The target is the DNA-binding transcriptional regulator YbjK from Actinomycetes, possibly a single domain of it: MNIFYTCRGSIEGEQLAERGRGRERIELIARTAVQVTARKGLRGLTHRAVDRAAGLPDGSTSYHARTRARLLEITLEHMAAEEERALAAFFADAPPTRDETARLFARFVHASVHASAERTLARFELALEASRRPELRRIYNRTGARFRETATDTMRGLGSPAPERHARSLIAWCEGMALDSVAGAGAAAPPTLEELHIDAEELLDALLPPDERS

The starting design is a 71-residue minibinder: MIKVTSPEDVRKVARELLTADLSDEEFVSKFSELKDYFEENDDDFDDDDDDDDLEVLYAMLTFILDFFYGF

Computed backbone of the complex, before any changes:
Amino acid sequence: MNIFYTCRGSIEGEQLAERGRGRERIELIARTAVQVTARKGLRGLTHRAVDRAAGLPDGSTSYHARTRARLLEITLEHMAAEEERALAAFFADAPPTRDETARLFARFVHASVHASAERTLARFELALEASRRPELRRIYNRTGARFRETATDTMRGLGSPAPERHARSLIAWCEGMALDSVAGAGAAAPPTLEELHIDAEELLDALLPPDERS
Amino acid sequence: MIKVTSPEDVRKVARELLTADLSDEEFVSKFSELKDYFEENDDDFDDDDDDDDLEVLYAMLTFILDFFYGF
Repeated sequence: MNIFYTCRGSIEGEQLAERGRGRERIELIARTAVQVTARKGLRGLTHRAVDRAAGLPDGSTSYHARTRARLLEITLEHMAAEEERALAAFFADAPPTRDETARLFARFVHASVHASAERTLARFELALEASRRPELRRIYNRTGARFRETATDTMRGLGSPAPERHARSLIAWCEGMALDSVAGAGAAAPPTLEELHIDAEELLDALLPPDERS
Repeated sequence: MIKVTSPEDVRKVARELLTADLSDEEFVSKFSELKDYFEENDDDFDDDDDDDDLEVLYAMLTFILDFFYGF
């Protein structure tokens, strides 16, 4: 059955495997672009730099993103999509309690400024670039709206009288702590998990139901 | 070892680990066990959930580990 084996097994199997490798290749390129941006800044983000950092043949990144603008768009889309899916799945069931919310945001901010500091730097560089590039701005705003929806639902579940405004405050605290800790004056001594937990508790206590205010 | 019997249990344990008073090393170790267990047993979890829900859950576990490993 050599003809059967050759025609059926190799052709269909190879086409399916190549499609799977293509999706994995795009994801590798996007993750690598995030790392290149963090390490070398946006000026260092080039198709060649991504190919080299990812161990890919020359031209691999250009095949998926013909221009620098498109490379930036793919990078931001990938980063935001990963984060959005993870957060949505995490909050899909029962909303967290107030204490759980404080601990979750504290741990997330802590990781963003310690283990994932490079990713956080890349996100801020892309955010600043989006202020000057309308196509990046649209991507950033669209994906940021989904993060706001999740935070709004959390604040609503905790009894906030102003869930949308309080979600913006919580996100602004996270973003401000992260920026200060990876690139600002706090970078020499990023906050500990306990410090962030106390901060998050105090913020939630200030925002949430009036009968806890004296 | 974490005892997990359903997709709801996976999310509950993940939330418990993220909110627990654990060092980063302890967190990564326990969360890696959870992800490994899920990968080894995901066929057992799909009685009432579709494949998209399991893929979203897998993406969550993967992202959280990558985020805490600094990749």

The site mainly spans two target helices and the loop between them, with hydrophobic F90, L104 and F108 amid charged R85, D93, E100 and R107. The binder's first helix brings R11, R15, L18 and T19 to this surface, and its third brings M60, F63, F67 and F68. Between them, binder A20, L22 and D24 hold target R107.

No binding is measured here: structures and outcomes alike are computed predictions. Each round makes replacements in the best binder so far, called the incumbent.

What happens when F68H and F71L remove two phenylalanines near the binder's end? Predicted affinity is lower. F68 originally rests against target R107 and A111, while F71 only grazes target Q35. Histidine may be too polar here, but the variant cannot be placed reliably, so its contacts are unknown.

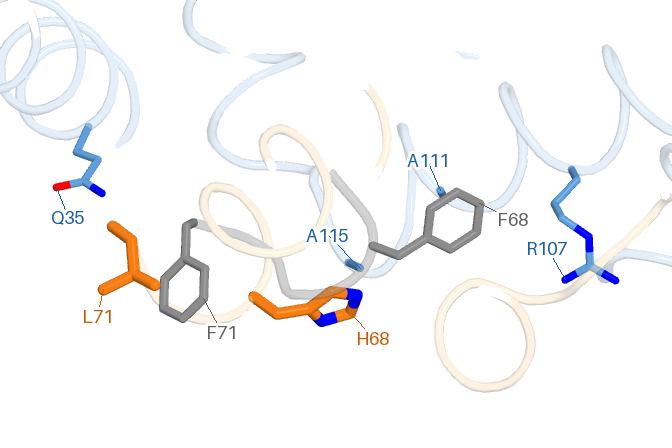
F68H and F71L are overlaid on the earlier pose near target Q35, R107, A111 and A115, with old side chains gray, new ones orange and target residues blue. Each close-up shows one of several predicted models, with close polar atoms joined by dashes; the text goes by what most predictions agree on, which may be fewer bonds.

How do the conservative replacements L18V and V56I fare? They give a poorer predicted binder. L18 nestles against target F90, L104 and R107, whereas V56 just brushes target R85. The shorter valine might not reach that hydrophobic patch, though no dependable pose is available to check this.

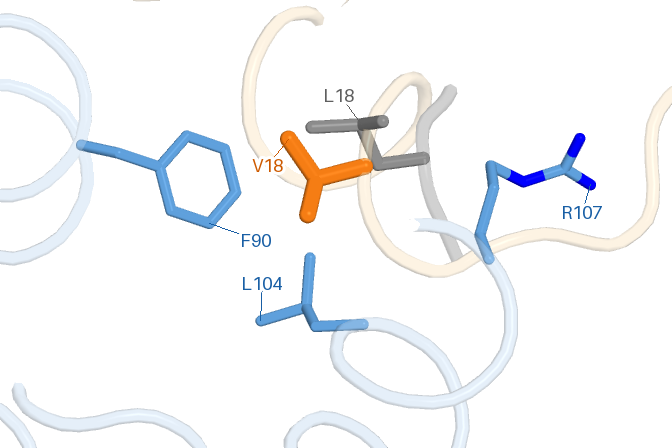
L18V is overlaid on the earlier pose beside target F90, L104 and R107.

What about enlarging two alanines, with A20Y and A59I? This is predicted to diminish binding. Loop residue A20 hydrogen-bonds to target R107 through its backbone, and A59 lightly touches target R85. The variant's position is uncertain, so contacts cannot explain the loss.

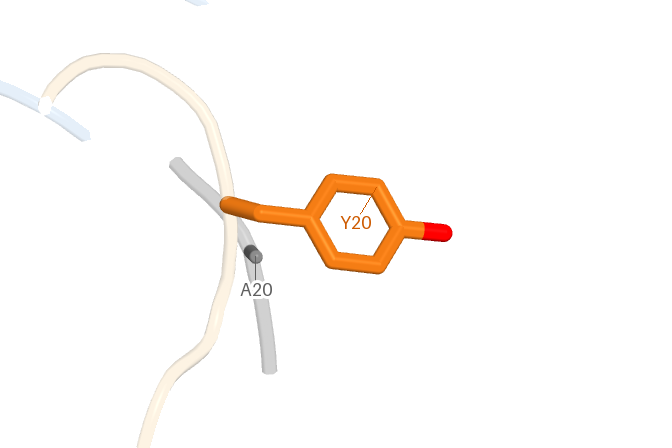
A20Y is shown with no target residue close enough to draw.

Suppose the third helix becomes more polar, through A59Q and I64R? Predicted affinity falls. The original side chains only skim target R85 and F90, respectively. An arginine near a hydrophobic patch could be costly to bury, but without a trustworthy pose that remains a guess.

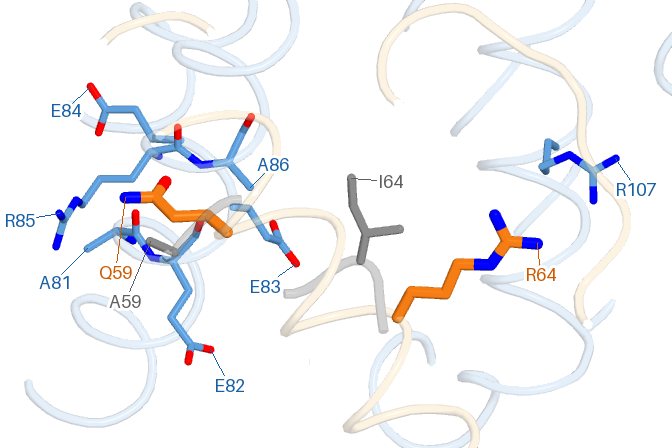
A59Q and I64R are overlaid on the earlier pose, with target A81 through A86 and R107.

What do R11E and D24N do? They are predicted to diminish binding, and no reliable arrangement emerges. In the incumbent, R11 forms a salt bridge with target D93, and D24 with target R107. Reversing one charge and neutralizing the other presumably forfeits those attractions, although their shares cannot be separated.

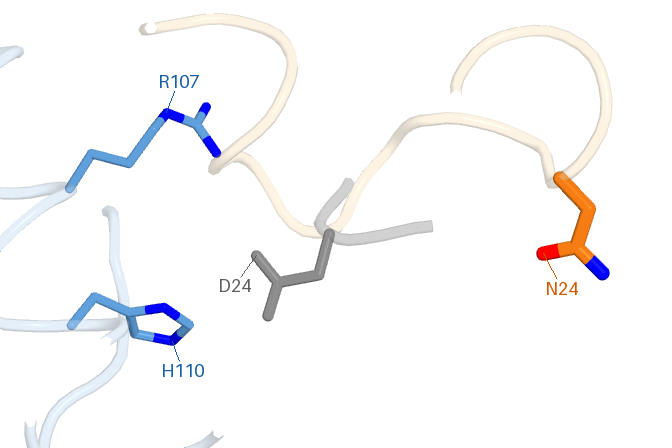
D24N is overlaid on the earlier pose near target R107 and H110.

How does the design respond to E55D and Y69M? It becomes a far better predicted binder, and the new incumbent carries both. Neither acid at position 55 makes a lasting target contact, and methionine at 69 grazes target A115 just as tyrosine does. Elsewhere, binder R11 gains packing against target A92, and binder L18 against target F108. The replacements' own contacts do not explain the gain, which may reflect a change in how the helices settle.

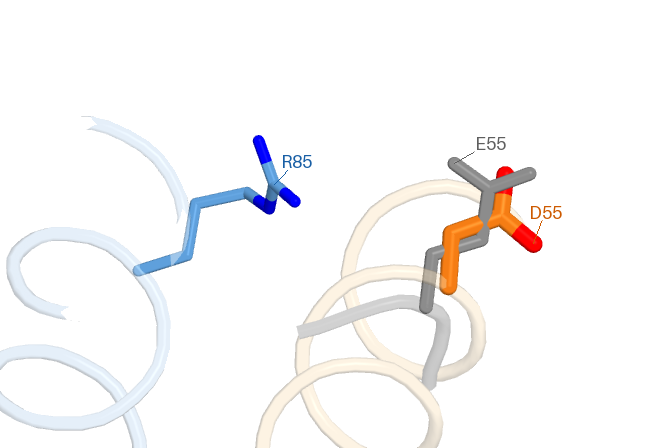
E55D is shown with target R85.

What comes of adding aromatic rings with E8Y and V56W? Predicted affinity is lower. Y8 removes a negative charge near target D93, packing against and hydrogen-bonding to both A92 and D93. W56 turns a light touch on target R85 into packing. However, binder M60 loses target A86 and F90, and binder R11 stops packing on D93. Those losses may outweigh the new contacts.

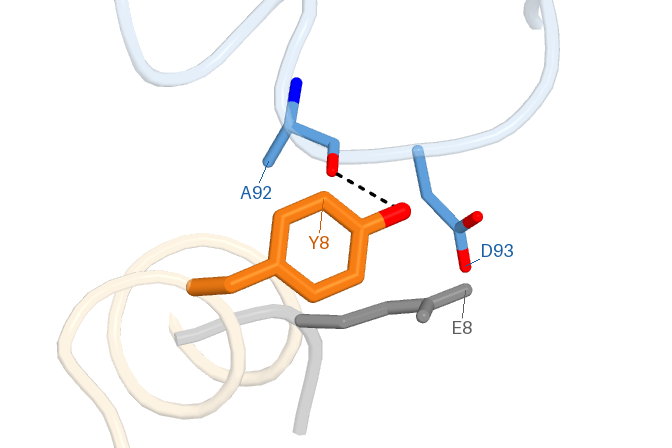
E8Y is shown beside target A92 and D93.

And if R11H is paired with A59D? The result is a far poorer predicted binder. D59 gains a salt bridge with target R85. H11 keeps arginine's hydrogen bond to the target A89 backbone, but loses the packing on F90, A92 and D93 and the salt bridge with D93. Arginine's reach and charge probably matter more than the added charge pair.

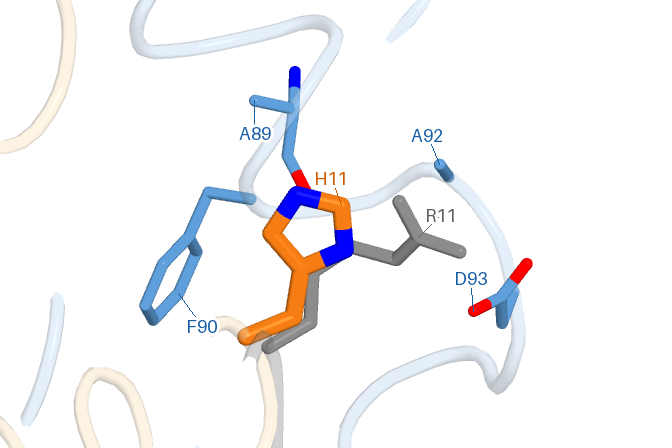
R11H is shown with target A89, F90, A92 and D93.

Where do D42I and V56L lead? They are predicted to boost binding, and both pass into the incumbent. Position 42, in the second helix, has no persistent target contact before or after. L56 packs against target R85, which valine hardly reaches. Arginine's hydrocarbon stem can accommodate a hydrophobic neighbour, making this a plausible contribution, though neither replacement is tested alone.

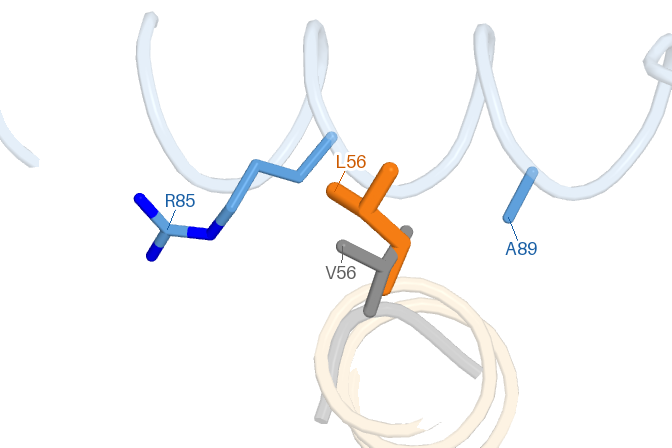
V56L is shown near target R85 and A89.

What is the effect of L18Y with D21N? Predicted affinity drops. Y18 retains target F90 and L104 but packs on R107 instead of F108, while N21 merely brushes target R103. Binder I64 also leaves target F108 for F90, and binder R11 loses packing on F90 and D93. The larger ring seems to rearrange its neighbours.

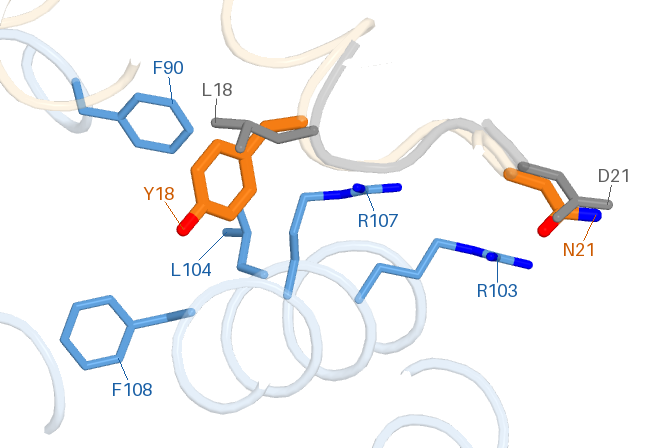
L18Y and D21N are shown with target F90, R103, L104, R107 and F108.

What if L18Y comes with E8S instead? This too is a poorer predicted binder. Serine exchanges the likely repulsion from target D93 for a hydrogen bond. Yet binder positions 18 and 64 again lose target F108, while binder R11 and R15 slip off target F90 and P96, respectively. Relieving the charge conflict apparently does not compensate.

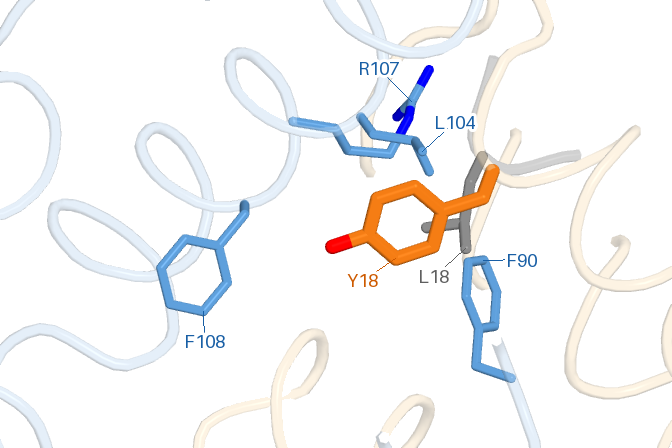
L18Y is shown among target F90, L104, R107 and F108.

How do T19K and M60Y compare with the incumbent? Predicted affinity is much lower. K19 makes a salt bridge with target E100 but gives up threonine's packing on R103 and L104. Y60 keeps target A86 and A89 but loses F90, and binder R11 also sheds packing. Either replacement could be responsible, since each sacrifices contact with the hydrophobic patch.

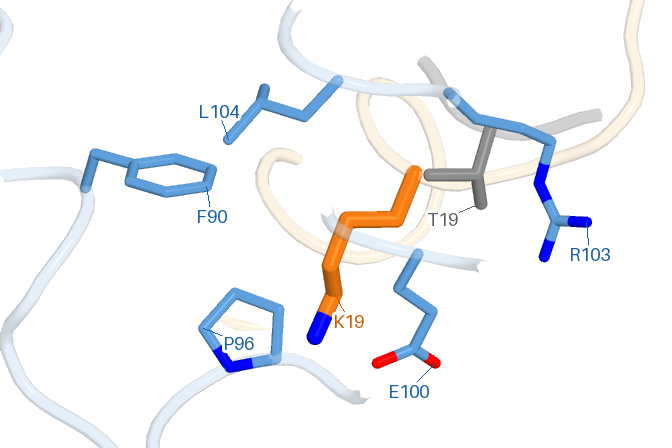
T19K is shown with target F90, P96, E100, R103 and L104.

What follows when T5K accompanies L18Y? The pair is predicted to diminish binding. Neither threonine nor lysine at loop position 5 engages the target steadily. Binder positions 18 and 64 once more lose target F108, and binder R15 loses target P96, so altered packing is a possible cause.

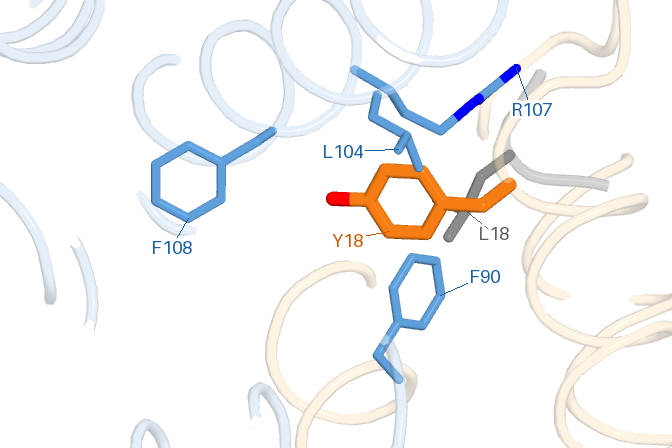
L18Y is drawn against target F90, L104, R107 and F108.

What do R11G and F68M bring? They make a far poorer predicted binder. Glycine has no side chain, so position 11 loses its packing on target F90, A92 and D93 along with the salt bridge to D93. M68 still lies against target R107 and A111 but no longer against F108, which binder I64 also loses. Removing the arginine is a likely cause, and glycine may loosen the first helix, but the methionine could share the blame.

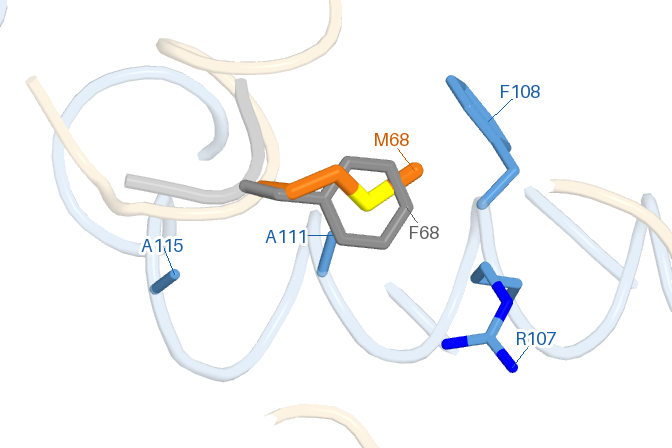
F68M is shown with target R107, F108, A111 and A115.

How does L18Y behave alongside F68H? Predicted affinity is essentially unchanged, and the incumbent stays. Both positions lose target F108, although H68 keeps R107 and A111. Meanwhile, binder D21 gains a salt bridge with target R103, and binder F27 packs on R107. These gains may offset the losses, so leaving F108 does not always bring a net penalty.

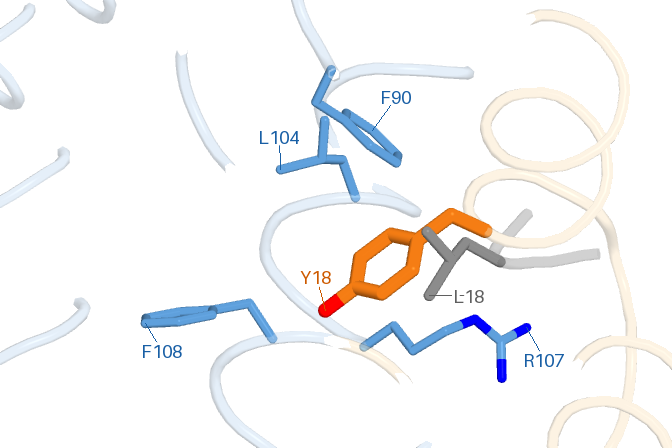
L18Y appears beside target F90, L104, R107 and F108.

And what happens when F68H is combined with L22I? Predicted affinity is lower. In the loop, I22 keeps leucine's backbone hydrogen bond to target R107, while H68 again holds target R107 and A111 without F108. Binder D21 gains its salt bridge with target R103 here too, but binder R11 now loses its own with target D93, as well as packing on F90 and D93. That distant loss may explain the difference from the previous round.

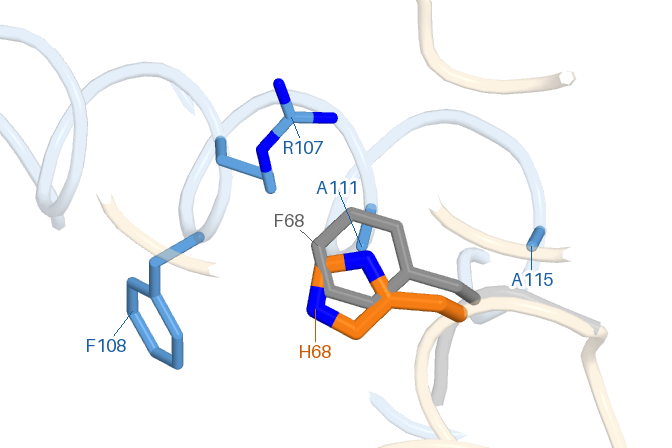
F68H is shown with target R107, F108, A111 and A115.

The best design overall carries D42I, E55D, V56L and Y69M. It is a far better predicted binder than the start, with a confidently modelled interface, and this is its sequence: MIKVTSPEDVRKVARELLTADLSDEEFVSKFSELKDYFEENIDDFDDDDDDDDLDLLYAMLTFILDFFMGF

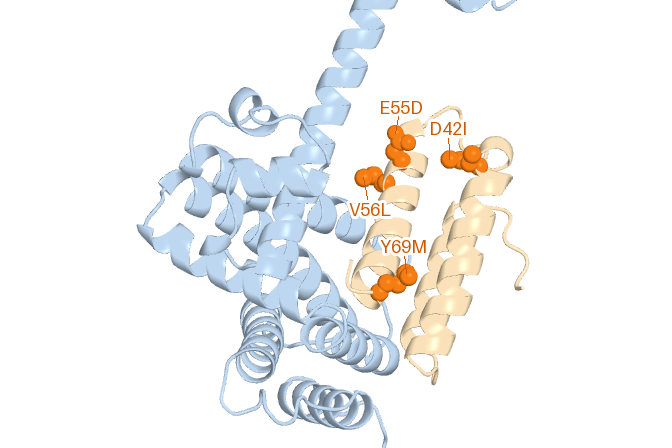
The final complex is shown with the target pale blue, the binder pale orange and the side chains of D42I, E55D, V56L and Y69M as orange spheres.

The predictions favor a binder that covers target F90, L104 and F108 with well-fitted nonpolar side chains: leucine at 18, methionine at 60, isoleucine at 64 and phenylalanines at 67 and 68. Binder T19, L56 and F63 extend this packing over target R103, R85 and A86, respectively. Around that core, they favor arginines at 11 and 15 facing target D93 and E100, and aspartate at 24 joining the backbone of binder residues 20 and 22 to hold target R107. Binder I42, D55 and M69 come with the predicted gains, though direct contacts do not explain why.

The predictions argue most consistently against replacing binder R11. They also disfavor shrinking position 18 and show no benefit from aromatic rings at 8, 18, 56 or 60, although every replacement comes paired with another. New salt bridges or hydrogen bonds at the rim bring no predicted gain when existing packing is lost along the way.